# Editing a nanobody against an L7Ae family protein

The target was a ribosomal protein L7Ae family protein from Candidatus Dojkabacteria, possibly a single domain of it.

Target sequence: MSETKTKENNKHVPMRTCIVMHKKLPKSELLRIVKTEDGKVSVDLKGKLKGRGANIIPEVAVFEQAIKKGMFERALKLGHKFSPAEVESLKEEFLDALEERKFRPKNKPVSIRVDKEDLEKIQS

Starting nanobody, 116 residues: QVQLQESGGGLVQAGGSLRLSCAASGNISNIYFMGWYRQAPGKEREFVAGIFFTYLLYADSVKGRFTISRDNAKNTVYLQMNSLKPEDTAVYYCAAQDFVTGQTYWGQGTQVTVSS

Folding the sequences together gives this model.
């Protein structure tokens, strides 16, 4: 139905797009993966790492799809494929980040915006 | 291939409640969305409520009255519909989407009729 009730979402809520699912969500609902200045790829738990970033929905299936399809390599402009060791290291960081999120003191839930494009994809 | 089986529709008086169920079977390991759409006579099919990964999504017209939930052991999504209004009268369709193929699967629909 109408998007008129999204006025609450017009408050100062930064939005980012998941590189795997192409869905826009509040930044706080996504996990940021960063290529830092030294070329290493890390999970940016506190939003403090400098570098090119990519955001994903914090689900194991989404992470695994990003690895399988080379989505981090493209989004972060790595110029090379992950080695198996790099995949395992990043996966460990990712899983640790998921565990840490369970203990975050979260204020109030934020409604996820449903775009017309998403609705059309689901319908067809 | 994914198959969706809906149940729980029927006739109810305004202010009443119904619970719809949608059970998914088949190759469901990559289903990331399950939810409900509805279509009233002469209108376009519209989104009602859904589960996108762990996020619960509701159309504005049903927020506070409808609750979506999931039983992962049964691969079943439920739509609890409370405070029903005649405007909620429609055929309700279950939908599921696979994130690997992008394929959308639909149930056959279940009629919900809300009388004054």
């Amino acid at each position: 139905m109408s998007e008129t009730k999204t006025k609450e979402n017009n408050k100062h809520v930064p939005m980012r797009t998941c590189i795997v699912m192409h869905k826009k969500l509040p930044k706080s609902e996504l996990l940021r993966i960063v290529k830092t200045e030294d070329g290493k790829v890390s999970v940016d738990l506190k939003g403090k790492l400098k570098g090119r970033g990519a955001n994903i929905i914090p689900e194991v299936a989404v992470f695994e799809q990003a690895i399988k399809k080379g989505m981090f390599e493209r989004a972060l402009k790595l110029g090379h494929k992950f080695s198996p060791a790099e995949v395992e290291s990043l996966k460990e960081e990712f899983l640790d980040a998921l565990e840490e999120r369970k203990f975050r003191p979260k204020n109030k839930p934020v409604s996820i915006r449903v775009d017309k494009e998403d609705l059309e994809k689901i319908q067809s | 291939q994914v198959q969706l089986q809906e149940s729980g529709g029927g006739l109810v008086q305004a202010g009443g409640s119904l619970r719809l169920s949608c059970a998914a079977s088949g190759n469901i390991s990559n289903i990331y969305f399950m939810g409900w759409y509805r279509q009233a006579p002469g209108k376009e099919r519209e989104f009602v409520a859904g589960i996108f990964f762990t996020y619960l999504l509701y159309a504005d017209s049903v927020k506070g009255r409808f609750t979506i939930s999931r039983d992962n052991a049964k691969n079943t999504v439920y739509l609890q519909m409370n405070s029903l209004k005649p405007e909620d009268t429609a055929v309700y369709y279950c939908a599921a989407q696979d994130f690997v193929t992008g394929q959308t699967y639909w149930g056959q629909g279940t009629q919900v009729t809300v009388s004054s």

Residues are numbered sequentially along each chain, not by an antibody scheme. The target site included loop residues Met21, Ile57 and Glu59, strand residues Lys23 and Leu25, helical residues Glu29, Ala61, Val62 and Gln65, and a stretch near the C-terminus. All structures and effects on binding were computed, not measured.

## Round 1: Phe53→Asn

The binder's Phe53, in CDR2, lay against target Met21, Ile57, Glu59 and Val62. In the Phe53→Asn variant, the predicted hold on the target was weaker. No reliable pose emerged. A small polar amide was probably a poor match for this largely nonpolar patch.

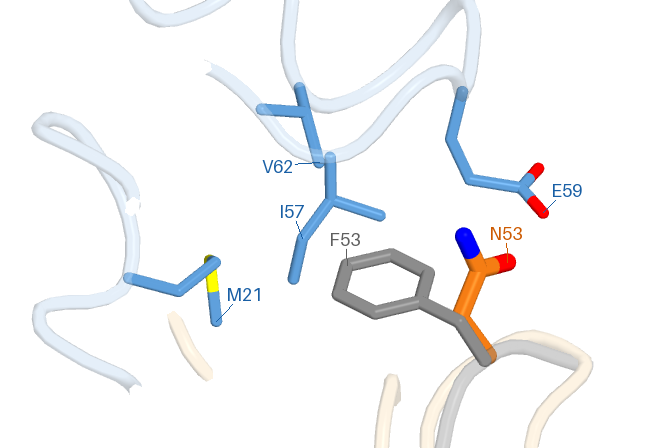
Phe53→Asn laid onto the earlier pose, with the old side chain gray, the new one orange, and target Met21, Ile57, Glu59 and Val62 blue. These views use one predicted model apiece and draw its polar contacts as dashes; the description keeps to bonds found in a majority of the models.

## Round 2: Phe53→Val

The same ring, resting between target Met21 and Val62, became a short, branched side chain. The predicted direction for binding was downward. The complex could not be modelled with confidence, which suggested that nonpolar character alone was not enough here.

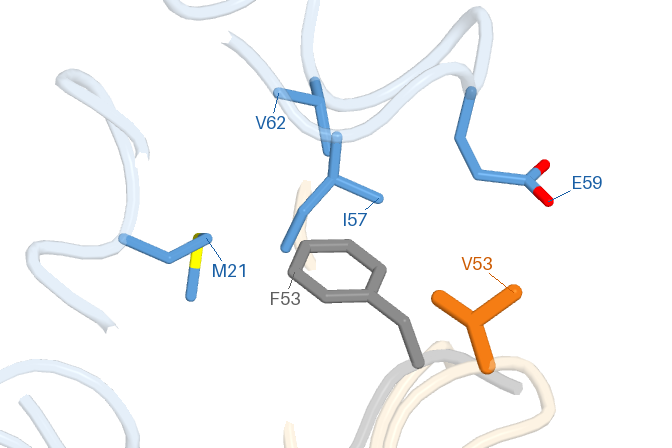
Phe53→Val with target Met21, Ile57, Glu59 and Val62.

## Round 3: Phe99→Val

Phe99, in the binder's CDR3, touched target Met21, Ala61 and Gln65. Given Phe99→Val, the variant was expected to fall short of the running best. Its placement was uncertain; valine may have been too short to reach the target helix.

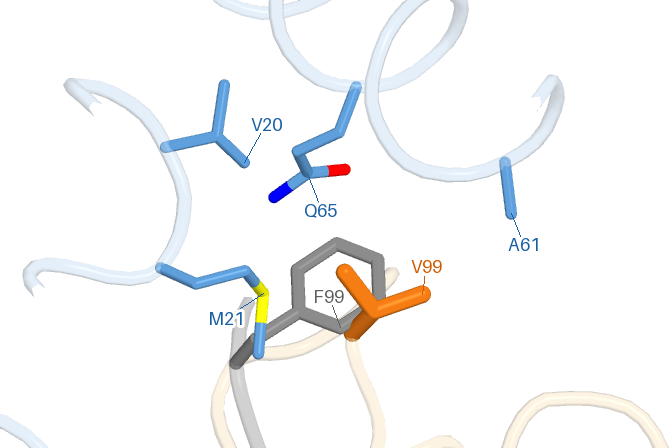
Phe99→Val with target Val20, Met21, Ala61 and Gln65.

## Round 4: Phe33→Tyr

The binder's Phe33, in CDR1, leaned on target Ile122. When a hydroxyl was added to this ring, predicted binding declined. There was no dependable pose to show why.

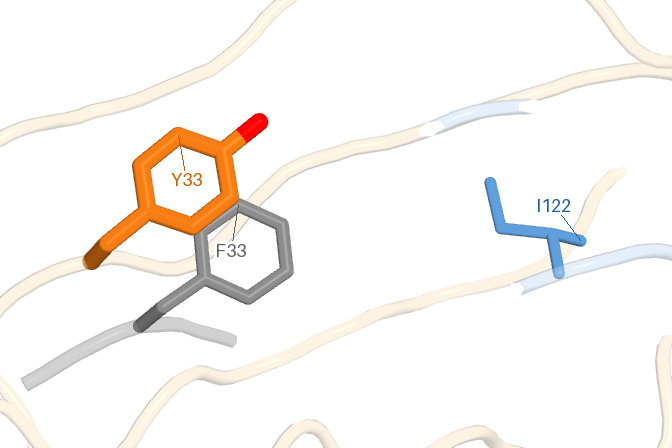
Phe33→Tyr with target Ile122.

## Round 5: Tyr32→Glu

Neighbouring Tyr32 in CDR1 rested on target Met21. With glutamate in its place, the binder's modelled hold was weaker. No convincing arrangement was found, perhaps because a carboxylate could not replace a ring against methionine.

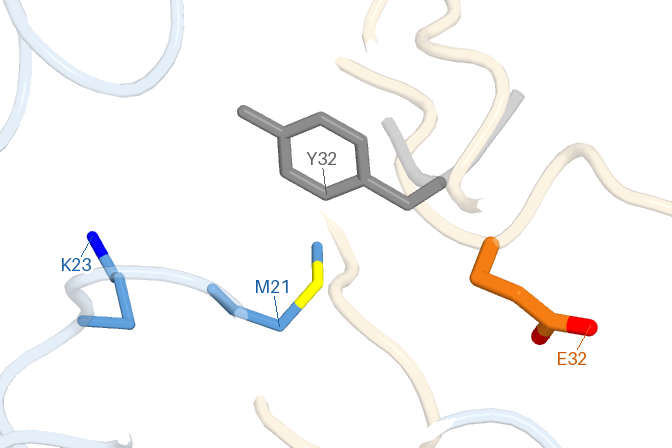
Tyr32→Glu with target Met21 and Lys23.

## Round 6: Phe53→Leu

Leucine replaced the CDR2 ring that covered target Met21, Ile57, Glu59 and Val62. Computed binding moved downward, and the pose was unresolved. Even a sizeable aliphatic side chain apparently could not stand in for the flat aromatic face.

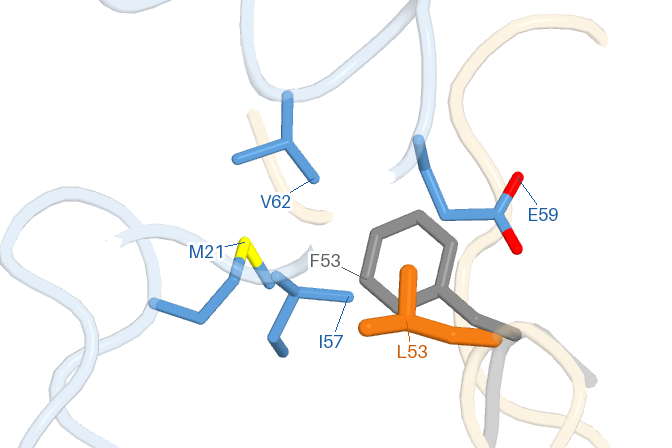
Phe53→Leu laid onto the earlier pose, with target Met21, Ile57, Glu59 and Val62.

## Round 7: Phe33→Glu

The CDR1 ring touching target Ile122 was exchanged for an acid. This variant was expected to surpass the running best in binding, and it was carried forward.

The binder shifted, and Glu33 formed a salt bridge with target Lys23. Binder Tyr32 moved from target Met21 to Ala61, binder Phe47 picked up target Ile122, and binder Leu56 reached target Pro109, while binder Tyr55 left target Ile112. The charge pair, which neither phenylalanine nor tyrosine could offer, probably drove the gain, though the rearranged packing may have contributed.

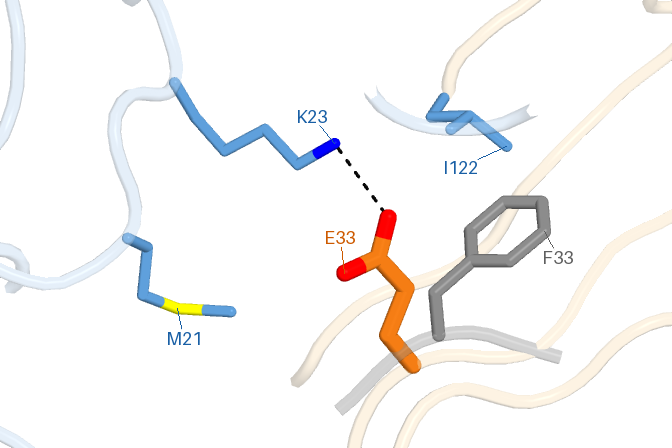
Phe33→Glu with target Met21, Lys23 and Ile122.

## Round 8: Phe53→Leu

In the shifted pose, the binder's Phe53 contacted target Met21, Glu59, Ala61 and Val62. When leucine was introduced into this running best, predicted binding declined. Again no trustworthy pose formed, so the apparent need for a ring had survived the shift.

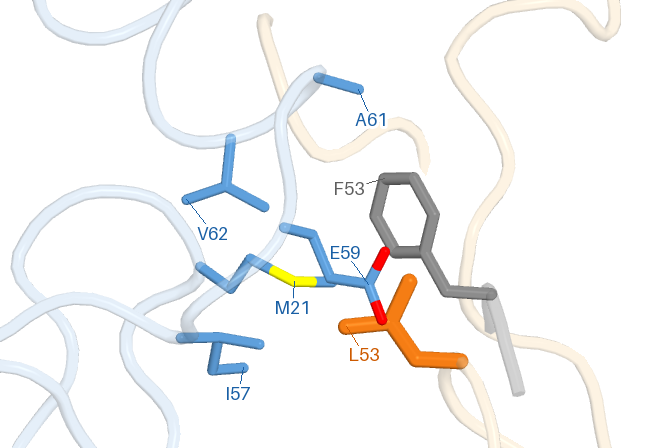
Phe53→Leu with target Met21, Ile57, Glu59, Ala61 and Val62.

## Round 9: Val100→Thr

Val100, in the binder's CDR3, only grazed target Gln65 and Lys69. In the Val100→Thr variant, the predicted hold was essentially unchanged, and valine stayed. Threonine brushed the same residues. The two side chains have similar shapes, and polarity seemed to matter little at this edge.

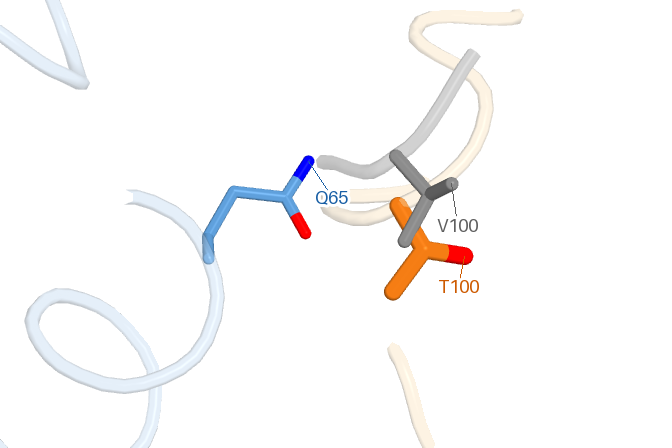
Val100→Thr with target Gln65.

## Round 10: Tyr55→Leu

The binder's Tyr55, in CDR2, sat against target Leu25, Glu29, Ile57 and Val110 and hydrogen-bonded to the Glu29 backbone. With leucine, the predicted direction was steeply downward. The binder had no well-defined placement. Leucine lacks both the ring and the hydroxyl, and either loss could have mattered.

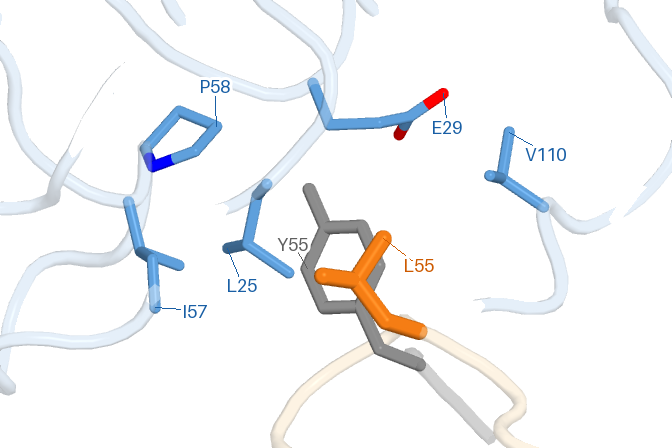
Tyr55→Leu with target Leu25, Glu29, Ile57, Pro58 and Val110.

## Round 11: Phe99→Val

By now the binder's Phe99 spanned target Val20, Met21, Ala61, Val62 and Gln65. Given valine here, the variant was expected to fall far short of the running best. The pose was again unreliable, consistent with a side chain that branches too close to the backbone and reaches too little.

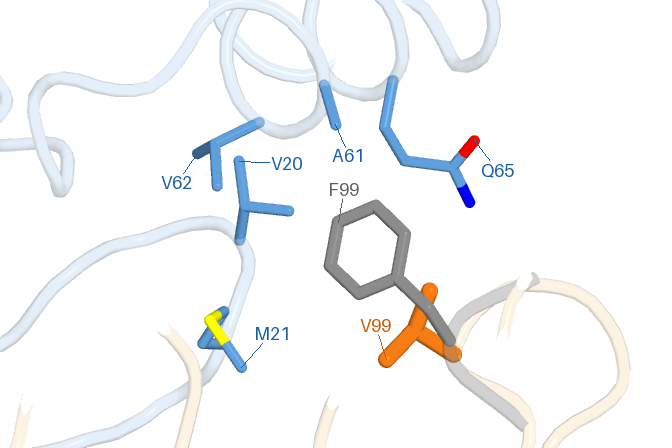
Phe99→Val laid onto the earlier pose, with target Val20, Met21, Ala61, Val62 and Gln65.

## Round 12: Leu57→Glu

The binder's Leu57, in CDR2, touched target Ile112. When Leu57→Glu was introduced, predicted binding improved, and the variant became the running best.

The pose shifted, and binder Glu57 joined Glu33 in pairing with target Lys23. In the framework, binder Tyr37 lost target Ile122, and binder Phe47 lost both Leu119 and Ile122. The added salt bridge seemed to outweigh that packing near the target's C-terminus.

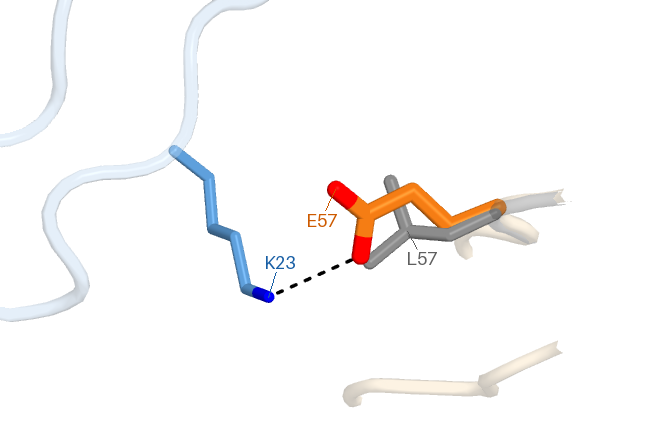
Leu57→Glu with target Lys23, the old binder laid onto the new pose.

## Round 13: Phe99→Arg

Arginine replaced the CDR3 ring lying across target Val20, Met21, Ala61, Val62 and Gln65. In this variant, the computed hold was much weaker, and no credible complex emerged. Arginine had ample length, but its charge probably suited this mostly nonpolar surface poorly.

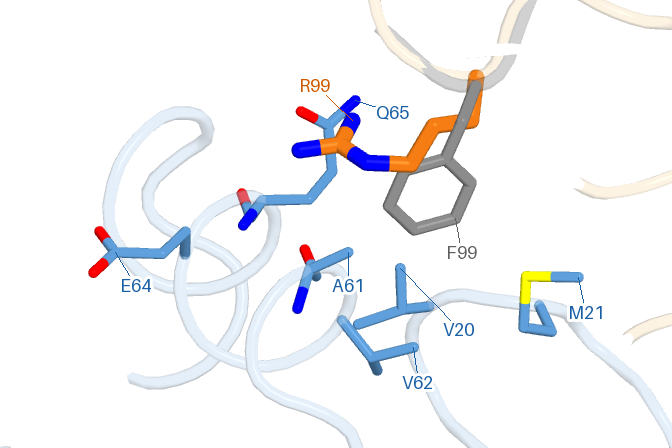
Phe99→Arg laid onto the earlier pose, with target Val20, Met21, Ala61, Val62, Glu64 and Gln65.

## Round 14: Glu33→Arg

This edit reversed the charge of binder Glu33, a salt-bridge partner of target Lys23. Predicted binding went sharply downward. The pose moved, and Arg33 sat close to the positive Lys23. Attraction had presumably become repulsion, supporting charge as the reason glutamate suited this position.

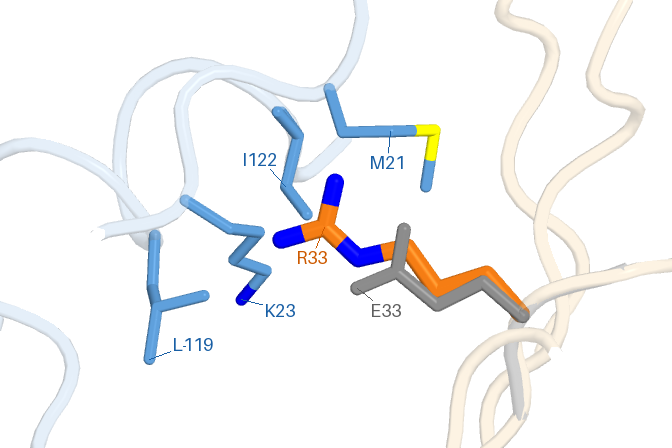
Glu33→Arg with target Met21, Lys23, Leu119 and Ile122, the old binder laid onto the new pose.

## Round 15: Tyr55→Pro

Binder Tyr55 was in contact with target Leu25, Glu29 and Ile57. Given proline, the variant was expected to bind far less well than the running best. Its pose could not be established. Like leucine, proline removed the aromatic ring and hydroxyl, and it may also have distorted CDR2.

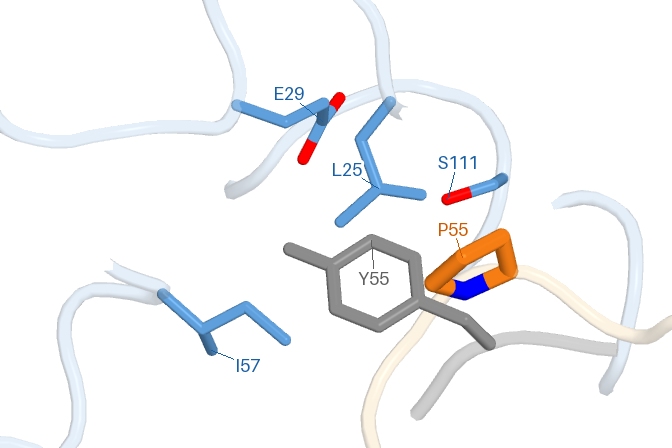
Tyr55→Pro laid onto the earlier pose, with target Leu25, Glu29, Ile57 and Ser111.

## Round 16: Phe99→Leu

The binder's Phe99 still covered target Val20, Met21, Ala61, Val62 and Gln65. When leucine was introduced, predicted binding improved, and this edit was kept.

In a shifted pose, Leu99 contacted target Ala61 and Gln65, and its backbone hydrogen-bonded to Gln65. Binder Tyr55 lost touch with target Ile57. Longer than valine, uncharged unlike arginine and smaller than phenylalanine, leucine may have let CDR3 settle against the helix while touching less of the target.

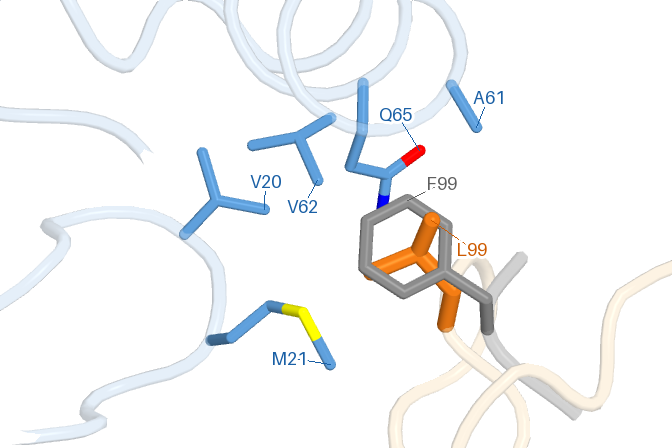
Phe99→Leu with target Val20, Met21, Ala61, Val62 and Gln65.

## Round 17: Thr54→Ser

Thr54, in the binder's CDR2, made no consistent contact with the target. In the Thr54→Ser variant, the predicted hold was about the same, and threonine was retained. The pose shifted, but serine found no steady partner either, so the missing methyl group probably mattered little.

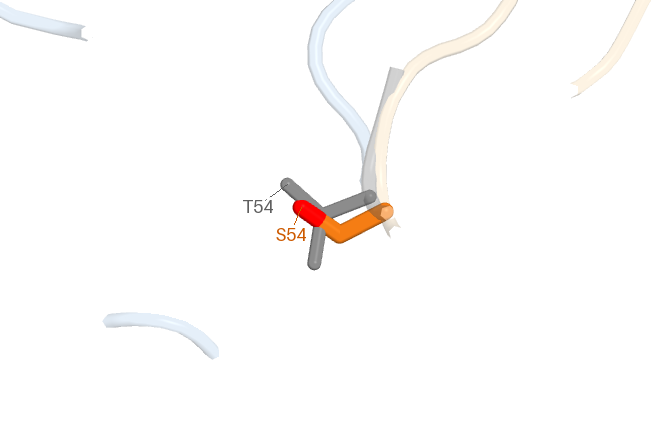
Thr54→Ser, the old binder laid onto the new pose, with no target residue close enough to draw.

## Round 18: Phe52→Arg

The binder's Phe52, in CDR2, nestled against target Met21, Lys23, Leu25 and Ile57. With arginine, the predicted direction for binding was strongly downward. No stable placement was identified. The edit likely sacrificed nonpolar packing while bringing a positive charge toward Lys23.

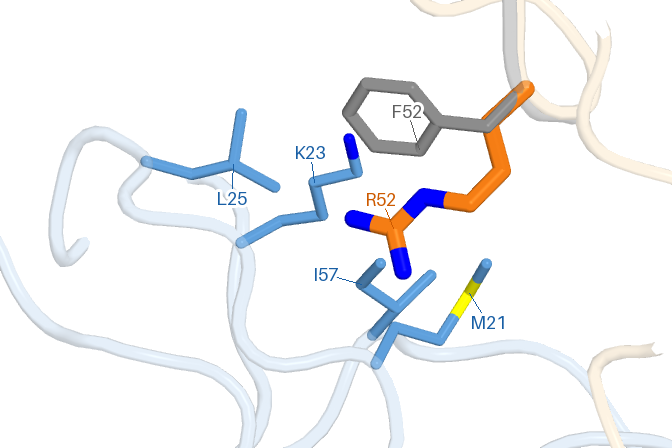
Phe52→Arg laid onto the earlier pose, with target Met21, Lys23, Leu25 and Ile57.

## The overall best design

The best design carried Phe33→Glu + Leu57→Glu + Phe99→Leu. It was predicted to bind far better than the starting nanobody, although its modelled interface was only moderately confident.

Final sequence: QVQLQESGGGLVQAGGSLRLSCAASGNISNIYEMGWYRQAPGKEREFVAGIFFTYLEYADSVKGRFTISRDNAKNTVYLQMNSLKPEDTAVYYCAAQDLVTGQTYWGQGTQVTVSS

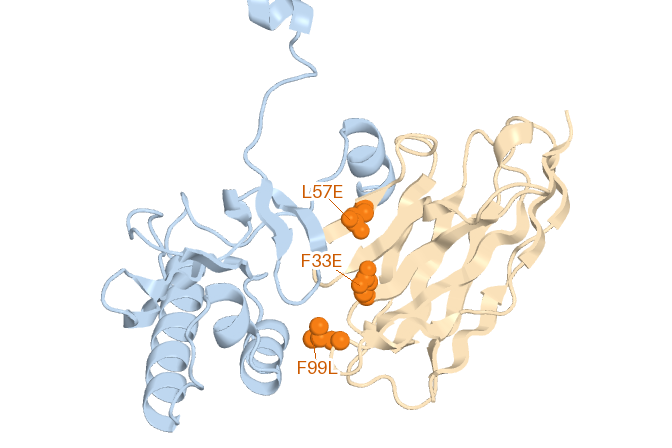
The whole final complex, with the target pale blue, the binder pale orange, and side chains differing from the start as orange spheres.

## What this target wants from a binder

The predictions favored acidic side chains at binder positions 33 and 57, both paired with target Lys23, even as framework packing near the target's C-terminus was lost. Beside them, they favored an aromatic CDR2: Phe52 on target Met21, Lys23, Leu25 and Ile57; Phe53 on target Met21, Glu59 and Val62; and Tyr55 on target Leu25 and Val110, hydrogen-bonded to the Glu29 backbone.

Against the target helix bearing Ala61 and Gln65, they favored a medium-sized nonpolar leucine at binder position 99. Binder Tyr32 also rested on Ala61, and glutamate there was disfavored in the starting design, so acids were not useful everywhere. Binder positions 54 and 100 tolerated the conservative edits tried.

The predictions argued against positive charge near target Lys23, valine or arginine at binder position 99, and every tested replacement of the aromatic rings at binder positions 52, 53 and 55.